The target is a protease inhibitor I42 family protein from an Ignavibacteriota bacterium.

Target sequence: MDDQKLIITNDSDGKTFMINQNNYFIVRLVENPTTGFQWELERIHDNILSLEQETFIQPVDEGMGASGFKEYLFYAKSPGKQYIKFKNWRAWEGEESAIDNFHIIIEVIK

Starting nanobody, numbered sequentially along the chain: QVQLVESGGGLVQAEGSLRLSCLVSGDYGGLGLLGWYRQAPGKQREFVARISGSGDTDYADSVRGRFTISKDNSKKTLYLQMGSLQPEDTAVYYCRLLGLTDYWGQGTQVTVSS

Computed backbone of the complex, before any changes:
């Protein structure tokens, strides 16, 4: 069924997922941007996957300073294996500021 | 808040052509992954076609070669050009913005008479 979607969350760090070509999936990571720490997707090679959407979602009726979700929508273009890496950092403070890393491996199959 | 409004449905004779449109409006980050689905009476809704933000397309086998999905980002509109229509293509056609929250249009009826 094409209308079921795979959502990959923080607890899947380091895992491998198999995705059929021409399908899609979502990476959803907890983020509290009021702290200045934000997830950043490191460069991907877009011959296997393409990033289709990136957005931040704040839960409705949460108080100031509440965490939300950074969400990434990926489309599986061509067969192959792609590492996807993210870091949670304050970019203005440089690499030493990273408080967390997240990565997954996506294998796109025919 | 995203709204999808289909148009262009109607009655057409077999072997005819029809072009569906889907206007996407509301607060969203651009035309991402979009698709067309259809539901015939008494059947489950089924995939018809999909187009990615970069223009990669996919089609159900039953429509491949007869239908063409396209989009116009400046008009925020998704299209489905349907050719060589047959009575089995009769259905309500829905557009869908696929992603983090799925948005569906209300549907537009396509009826193909023999």
């Amino acid at each position: 069924m094409d209308d079921q979607k795979l959502i990959i969350t923080n607890d899947s760090d380091g895992k491998t997922f198999m995705i059929n070509q021409n399908n899609y999936f979502i990476v959803r990571l907890v983020e509290n941007p009021t702290t200045g720490f934000q997830w950043e997707l490191e460069r991907i090679h877009d011959n296997i996957l393409s990033l289709e959407q990136e957005t931040f979602i704040q839960p409705v009726d949460e108080g100031m300073g509440a965490s939300g979700f950074k969400e990434y929508l990926f489309y599986a273009k061509s067969p192959g294996k792609q590492y996807i890496k993210f870091k949670n950092w304050r970019a203005w403070e440089g690499e030493e500021s990273a408080i967390d890393n997240f990565h997954i491996i996506i294998e796109v199959i025919k | 808040q995203v709204q999808l409004v289909e148009s262009g449905g109607g009655l057409v004779q077999a072997e005819g052509s029809l072009r569906l449109s889907c206007l996407v409006s509301g607060d969203y980050g651009g035309l991402g992954l979009l698709g067309w689905y259809r539901q015939a009476p008494g059947k489950q809704r089924e995939f018809v076609a999909r187009i990615s933000g970069s223009g990669d397309t996919d089609y159900a086998d039953s429509v491949r070669g007869r239908f063409t999905i396209s989009k116009d980002n400046s008009k925020k509109t998704l299209y489905l050009q349907m050719g060589s229509l047959q009575p089995e293509d009769t259905a309500v056609y829905y557009c869908r913005l696929l992603g983090l929250t799925d948005y569906w249009g209300q549907g537009t009826q396509v009826t193909v008479s023999s």

All structures and changes in binding described here are computational predictions, and none has been checked by experiment.

## Mutant 1: two leucines

L33->I/L98->I changes two binder residues that lie against target Y24: L33 in CDR1, which also meets target Y75, and L98 in CDR3. Computed binding goes up, and this mutant becomes the working design.

I98 stays on Y24, while I33 keeps both tyrosines and adds target E52 and L73. Binder R50 gains contact with Y24, and binder L100 reaches target T55 but loses a backbone hydrogen bond to target K5. Branching nearer the backbone may fit this largely hydrophobic surface better, though neither replacement can be credited alone.

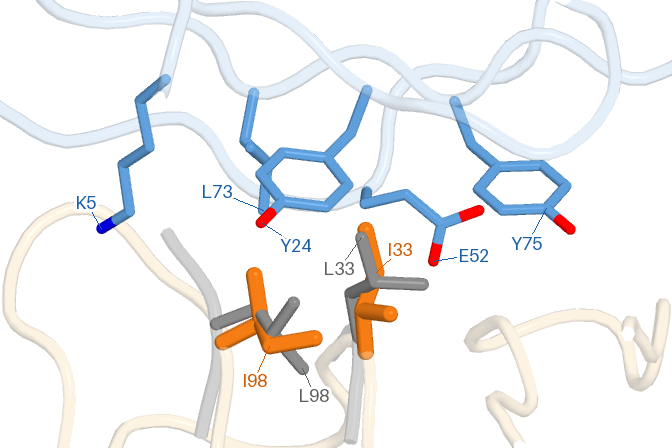
L33->I/L98->I near target K5, Y24, E52, L73 and Y75, with old side chains gray, new ones orange and target residues blue. Each close-up shows one of several predicted models, with close polar atoms joined by dashes; a bond that most other predictions lack is treated as absent in the text.

## Mutant 2: positions 52 and 99

In S52->D/G99->L, the original CDR2 serine rests on target Y75, and the CDR3 glycine hydrogen-bonds to target K5 through its backbone. The pair is computed to be strongly unfavorable.

No reliable pose emerges. Aspartate might be repelled by nearby target E52, or leucine might disturb a loop shape that needs glycine.

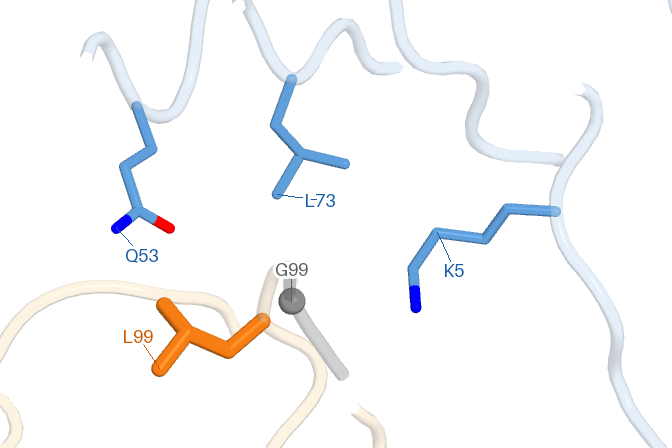
G99->L with target K5, Q53 and L73.

## Mutant 3: a CDR3 threonine

T101->S removes a methyl group from a binder residue that only grazes target K5. Computed binding is essentially unchanged, and the working design keeps threonine.

Serine makes the same marginal contact, suggesting that the methyl contributes little.

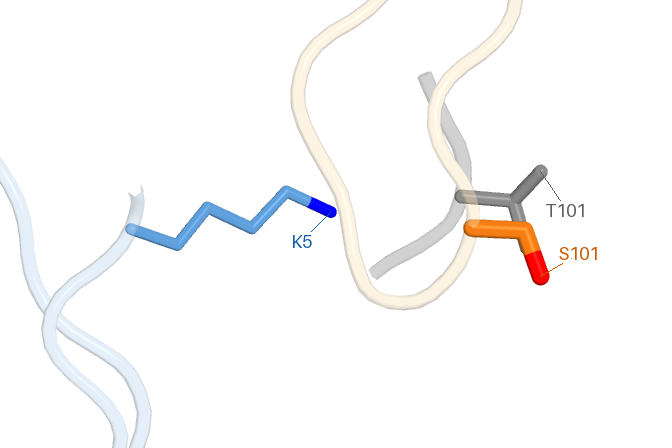
T101->S beside target K5.

## Mutant 4: a CDR2 arginine

R50->H replaces a binder arginine that hydrogen-bonds to the backbone of target N22 and leans on target Y24. The modelled interaction gets stronger, so H50 is carried forward.

Histidine preserves both contacts and adds packing and a hydrogen bond with target Y75, although binder I33 loses touch with target L73. A compact polar ring probably suits the two tyrosines, which offer both aromatic surfaces and hydroxyl groups.

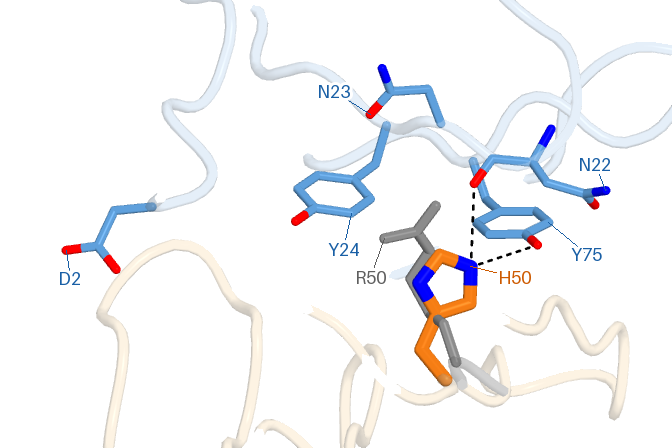
R50->H among target D2, N22, N23, Y24 and Y75.

## Mutant 5: positions 58 and 99

D58->T/G99->D removes an acid from CDR2, where it touches target N22, and puts one in place of the glycine bonded to target K5. Computed binding falls sharply.

The mutant cannot be placed on the target with confidence. An acid near lysine might seem attractive, but this second setback involving G99 hints that glycine's small size or flexibility matters more. The replacement at 58 could also be responsible.

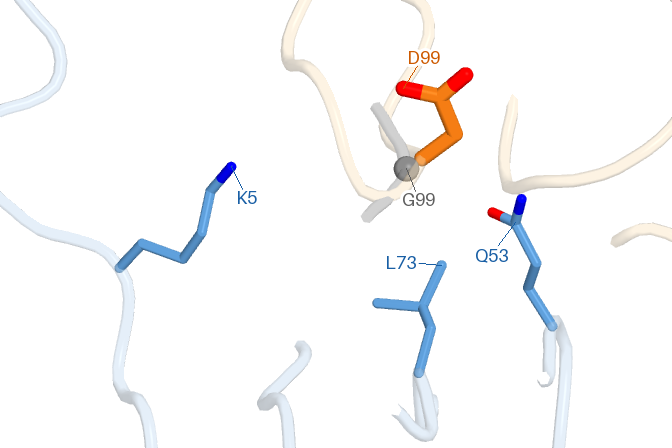
G99->D with target K5, Q53 and L73.

## Mutant 6: two CDR2 serines

S52->Y/S54->N enlarges binder S52, which sits on target Y75, and binder S54, which skims target S50, E52 and K77. The modelled interaction gets much weaker.

There is no dependable pose from which to read new contacts. Crowding by the tyrosine ring is one plausible cause.

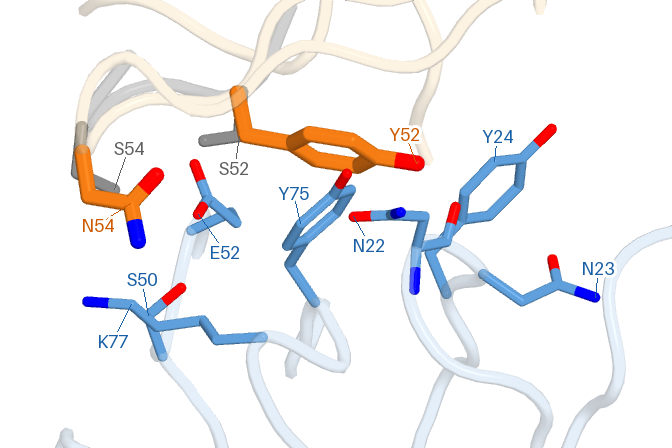
S52->Y/S54->N laid onto the working design's pose, near target Y24, S50, E52, Y75 and K77.

## Mutant 7: tryptophan at 56

D56->W puts a large aromatic group where a CDR2 aspartate lies against target Y75 and K77. This replacement is computed to be highly unfavorable.

Tryptophan touches the same two residues, and binder I33 regains target L73. Over in CDR3, however, L100 loses its backbone hydrogen bond to target Q53 and its packing against Q53 and L73. The bulk may alter how the binder sits, and removing a negative charge beside K77 may add to the cost.

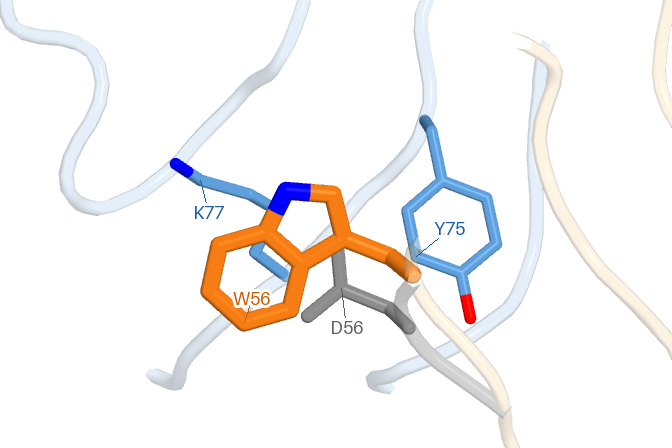
D56->W beside target Y75 and K77.

## Mutant 8: histidine at 32

G32->H adds a side chain to a CDR1 position that is only in light contact with target E52. Computed binding drops steeply.

Histidine hydrogen-bonds to the E52 backbone and packs against target E52 and Q53, while binder L100 loses target L73. These contacts do not readily explain so large a drop. The loop may need a backbone conformation that is easiest for glycine.

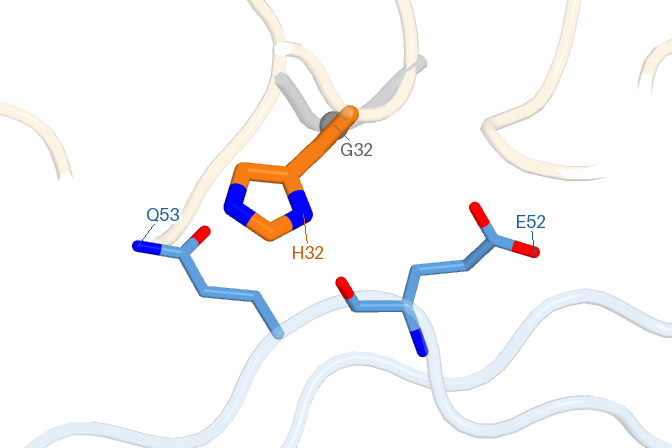
G32->H beside target E52 and Q53.

## Mutant 9: two charged residues

D56->N/R96->V neutralizes two binder residues. D56 contacts target Y75 and K77, while R96 in CDR3 forms a salt bridge with target D3 but lies near the like charge of target K5. The result is a far weaker modelled interaction.

No trustworthy pose is found. Losing the D3 salt bridge or the acid near K77 may outweigh any relief from repulsion.

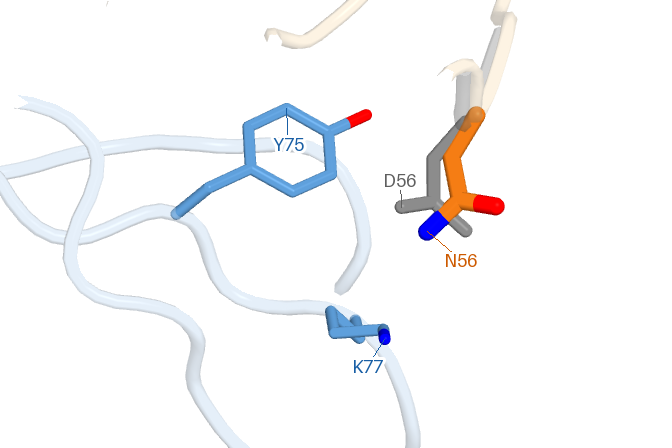
D56->N laid onto the working design's pose, with target Y75 and K77.

## Mutant 10: positions 31 and 100

L31->G/L100->S trims two binder leucines. L31 in CDR1 has no consistent target contact, whereas L100 in CDR3 spreads over target I26, Q53, E54, T55, E71 and L73 and makes a backbone hydrogen bond to Q53. The pair is computed to be favorable, and both replacements enter the working design.

S100 keeps the Q53 bond and the T55 contact and adds a hydrogen bond to E71. G31 only brushes target E52 and Q53, but its neighbor G32 now forms a backbone-to-backbone hydrogen bond with E52, and binder I33 recovers L73. A hydroxyl probably suits acidic E71, and glycine may let CDR1 settle against the target strand. Their separate contributions are unknown.

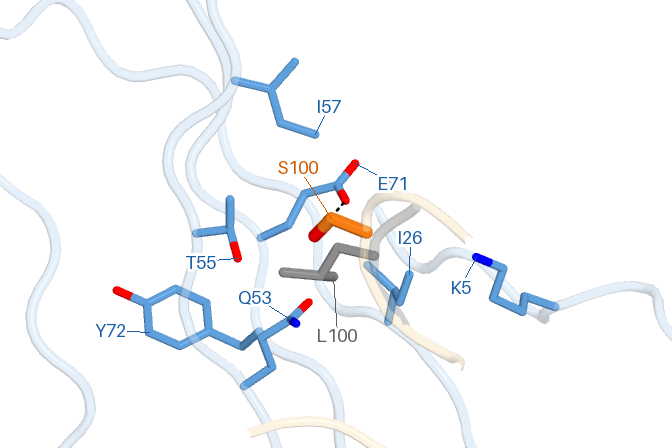
L100->S among target K5, I26, Q53, T55, I57, E71 and Y72.

## Mutant 11: positions 31 and 52

G31->N/S52->R changes the new binder glycine, at the fringe of target E52 and Q53, and the serine on target Y75. Computed binding goes down a long way.

N31 finds no stable partner. R52 keeps Y75, hydrogen-bonds to target S50 and forms a salt bridge with E52, but approaches positively charged target K77. Despite added contacts from binder F47, H50 and D58, CDR1 loses the G32 backbone bond and the packing of I33 on target L73 and Y75. Those losses may outweigh the gains.

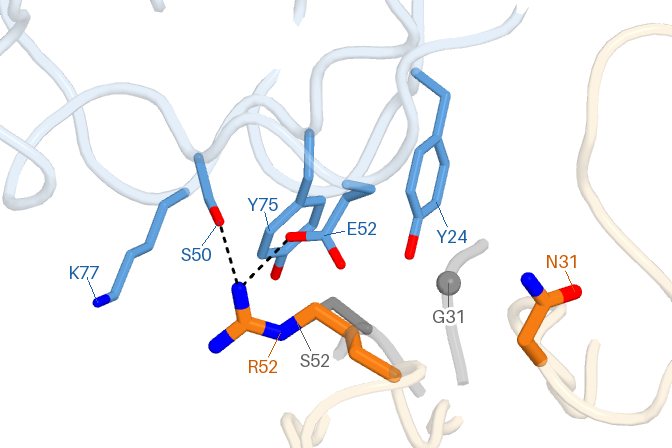
G31->N/S52->R with target Y24, S50, E52, Y75 and K77.

## Mutant 12: arginine at 52 alone

S52->R now replaces only the serine on target Y75, leaving binder G31 in place. The modelled interaction is again much weaker than that of the working design.

Arginine makes the same bonds to target S50 and E52 and presses against target Y75 and K77. Binder F47 and D58 gain contacts, but the G32 backbone bond disappears, and binder I33 and H50 both leave target Y24. Arginine alone is therefore enough to do the damage, probably through its bulk and its charge near K77. A new salt bridge need not repay the contacts it displaces.

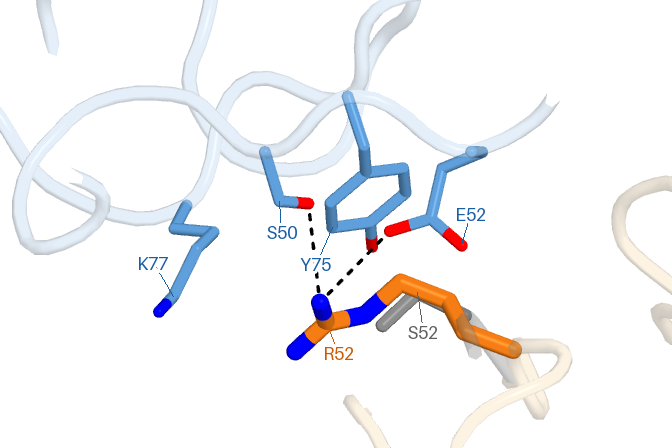
S52->R with target S50, E52, Y75 and K77.

## Mutant 13: positions 52 and 102

S52->G/D102->E removes the binder side chain resting on target Y75 and lengthens the CDR3 acid that forms a salt bridge with target K5. Together they are computed to be very unfavorable.

The pose is too uncertain to interpret. Glycine may give up useful packing, or the extra methylene of glutamate may misplace the charge.

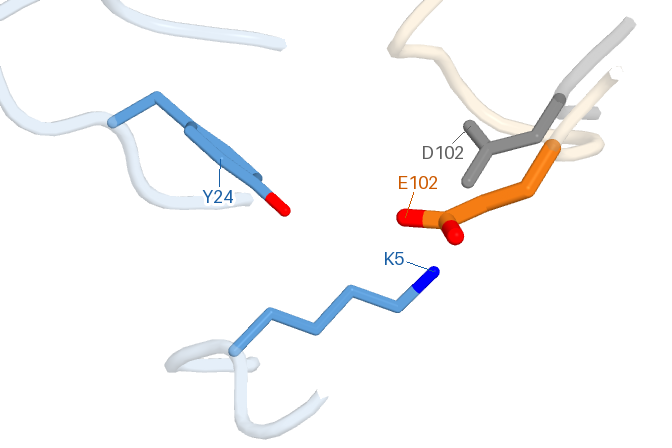
D102->E near target K5 and Y24.

## Mutant 14: valine at 33

I33->V shortens by one carbon the CDR1 side chain that contacts target Y24, E52, L73 and Y75. Computed binding goes down markedly.

Valine loses Y24 and scarcely reaches the other three. Since both residues branch at the same point, isoleucine's extra length appears necessary to fill this space.

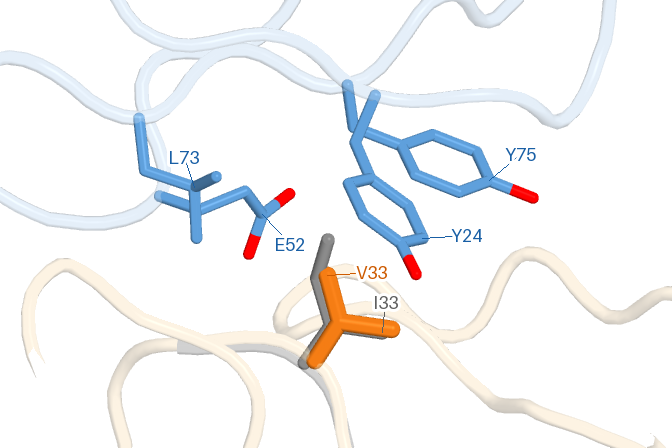
I33->V among target Y24, E52, L73 and Y75.

## Mutant 15: leucine at 57

T57->L alters a CDR2 residue in glancing contact with target N22 and Y75. The modelled interaction stays about the same, and the replacement is not kept.

Leucine remains just as peripheral, so its hydrophobic surface probably goes unused. Binder D56 comes near the like charge of target E52, with no evident net cost.

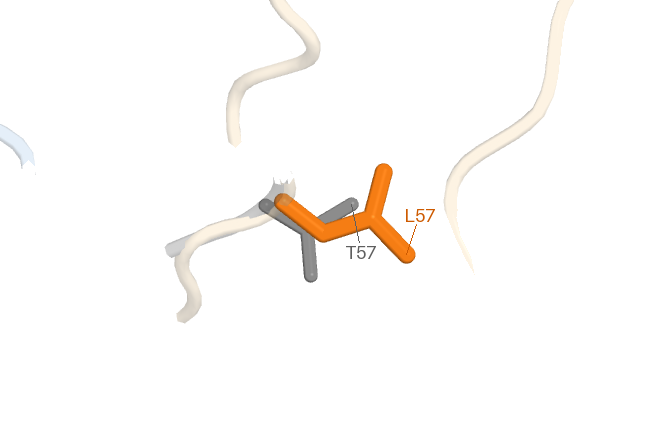
T57->L, with no target residue close enough to be drawn.

## Mutant 16: smaller residues at 52 and 54

S52->A/S54->G shrinks the binder serine on target Y75 and the one bordering target S50, E52 and K77. Computed binding holds roughly steady, and the working design retains both serines.

Alanine still lies on Y75, and G54 only grazes E52. Neither hydroxyl seems essential, which fits the idea that position 52 mainly needs a small side chain.

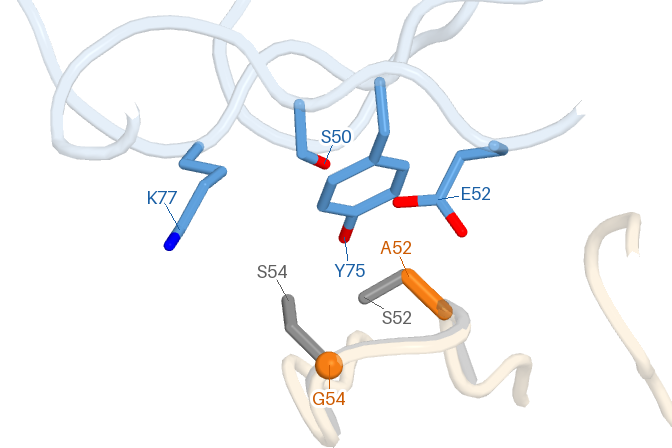
S52->A/S54->G with target S50, E52, Y75 and K77.

## Mutant 17: positions 32 and 58

G32->L/D58->Y replaces the binder glycine whose backbone pairs with that of target E52, along with the aspartate touching target N22. The modelled interaction gets weaker, and neither replacement is adopted.

The binder shifts. L32 has no lasting contact, Y58 lies on target Y75 and K77, and binder F47 and H50 gain contacts. Binder I33 moves onto target Q53, leaving Y24, L73 and Y75. Losing that packing and the backbone bond is a likely cause.

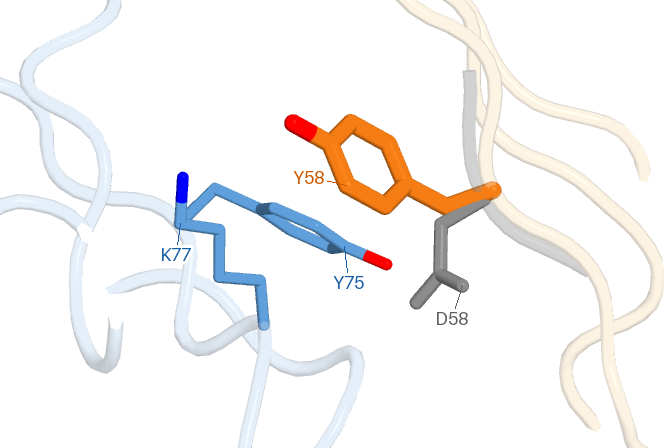
D58->Y near target Y75 and K77, with the working design laid onto the new pose.

## What this target wants from a binder

The best design is mutant 10, which carries L31->G/L33->I/R50->H/L98->I/L100->S. Its predicted binding is far stronger than that of the starting nanobody, and its interface is modelled with confidence.

Final sequence: QVQLVESGGGLVQAEGSLRLSCLVSGDYGGGGILGWYRQAPGKQREFVAHISGSGDTDYADSVRGRFTISKDNSKKTLYLQMGSLQPEDTAVYYCRLIGSTDYWGQGTQVTVSS

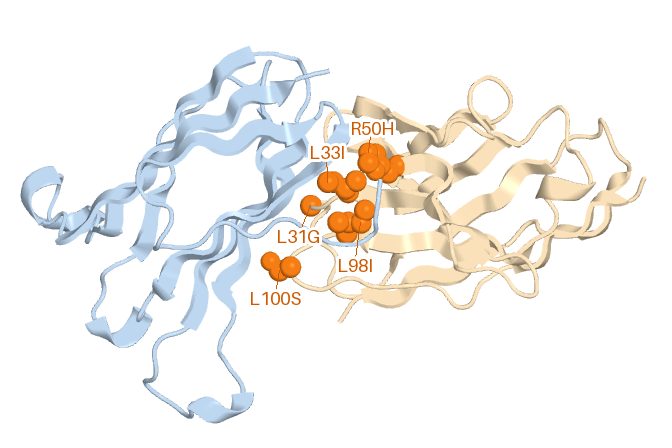
The final complex, with the target pale blue, the binder pale orange and side chains that differ from the start as orange spheres.

The predictions favor a close fit around target Y24, L73 and Y75. On the binder, this means a hydrophobic side chain with isoleucine's reach at 33, a compact hydrogen-bonding ring at 50, an aliphatic residue at 98, and serine or alanine at 52.

Around that patch, the favored design makes polar contacts. The backbones of binder G32 and G53 bond to target E52, and that of G99 to target K5, while binder S100 bonds to target Q53 and E71. Binder D56, R96 and D102 form salt bridges with target K77, D3 and K5, respectively.

The predictions argue against shortening I33 or placing bulky residues at binder positions 32, 52 and 56. Keeping D58, R96, G99 and D102 also looks prudent, although each was changed only alongside another replacement. Binder positions 54, 57 and 101 show little to gain from the replacements tried. Overall, computed binding favors compact side chains that preserve the tyrosine packing and let the loop backbones approach the target.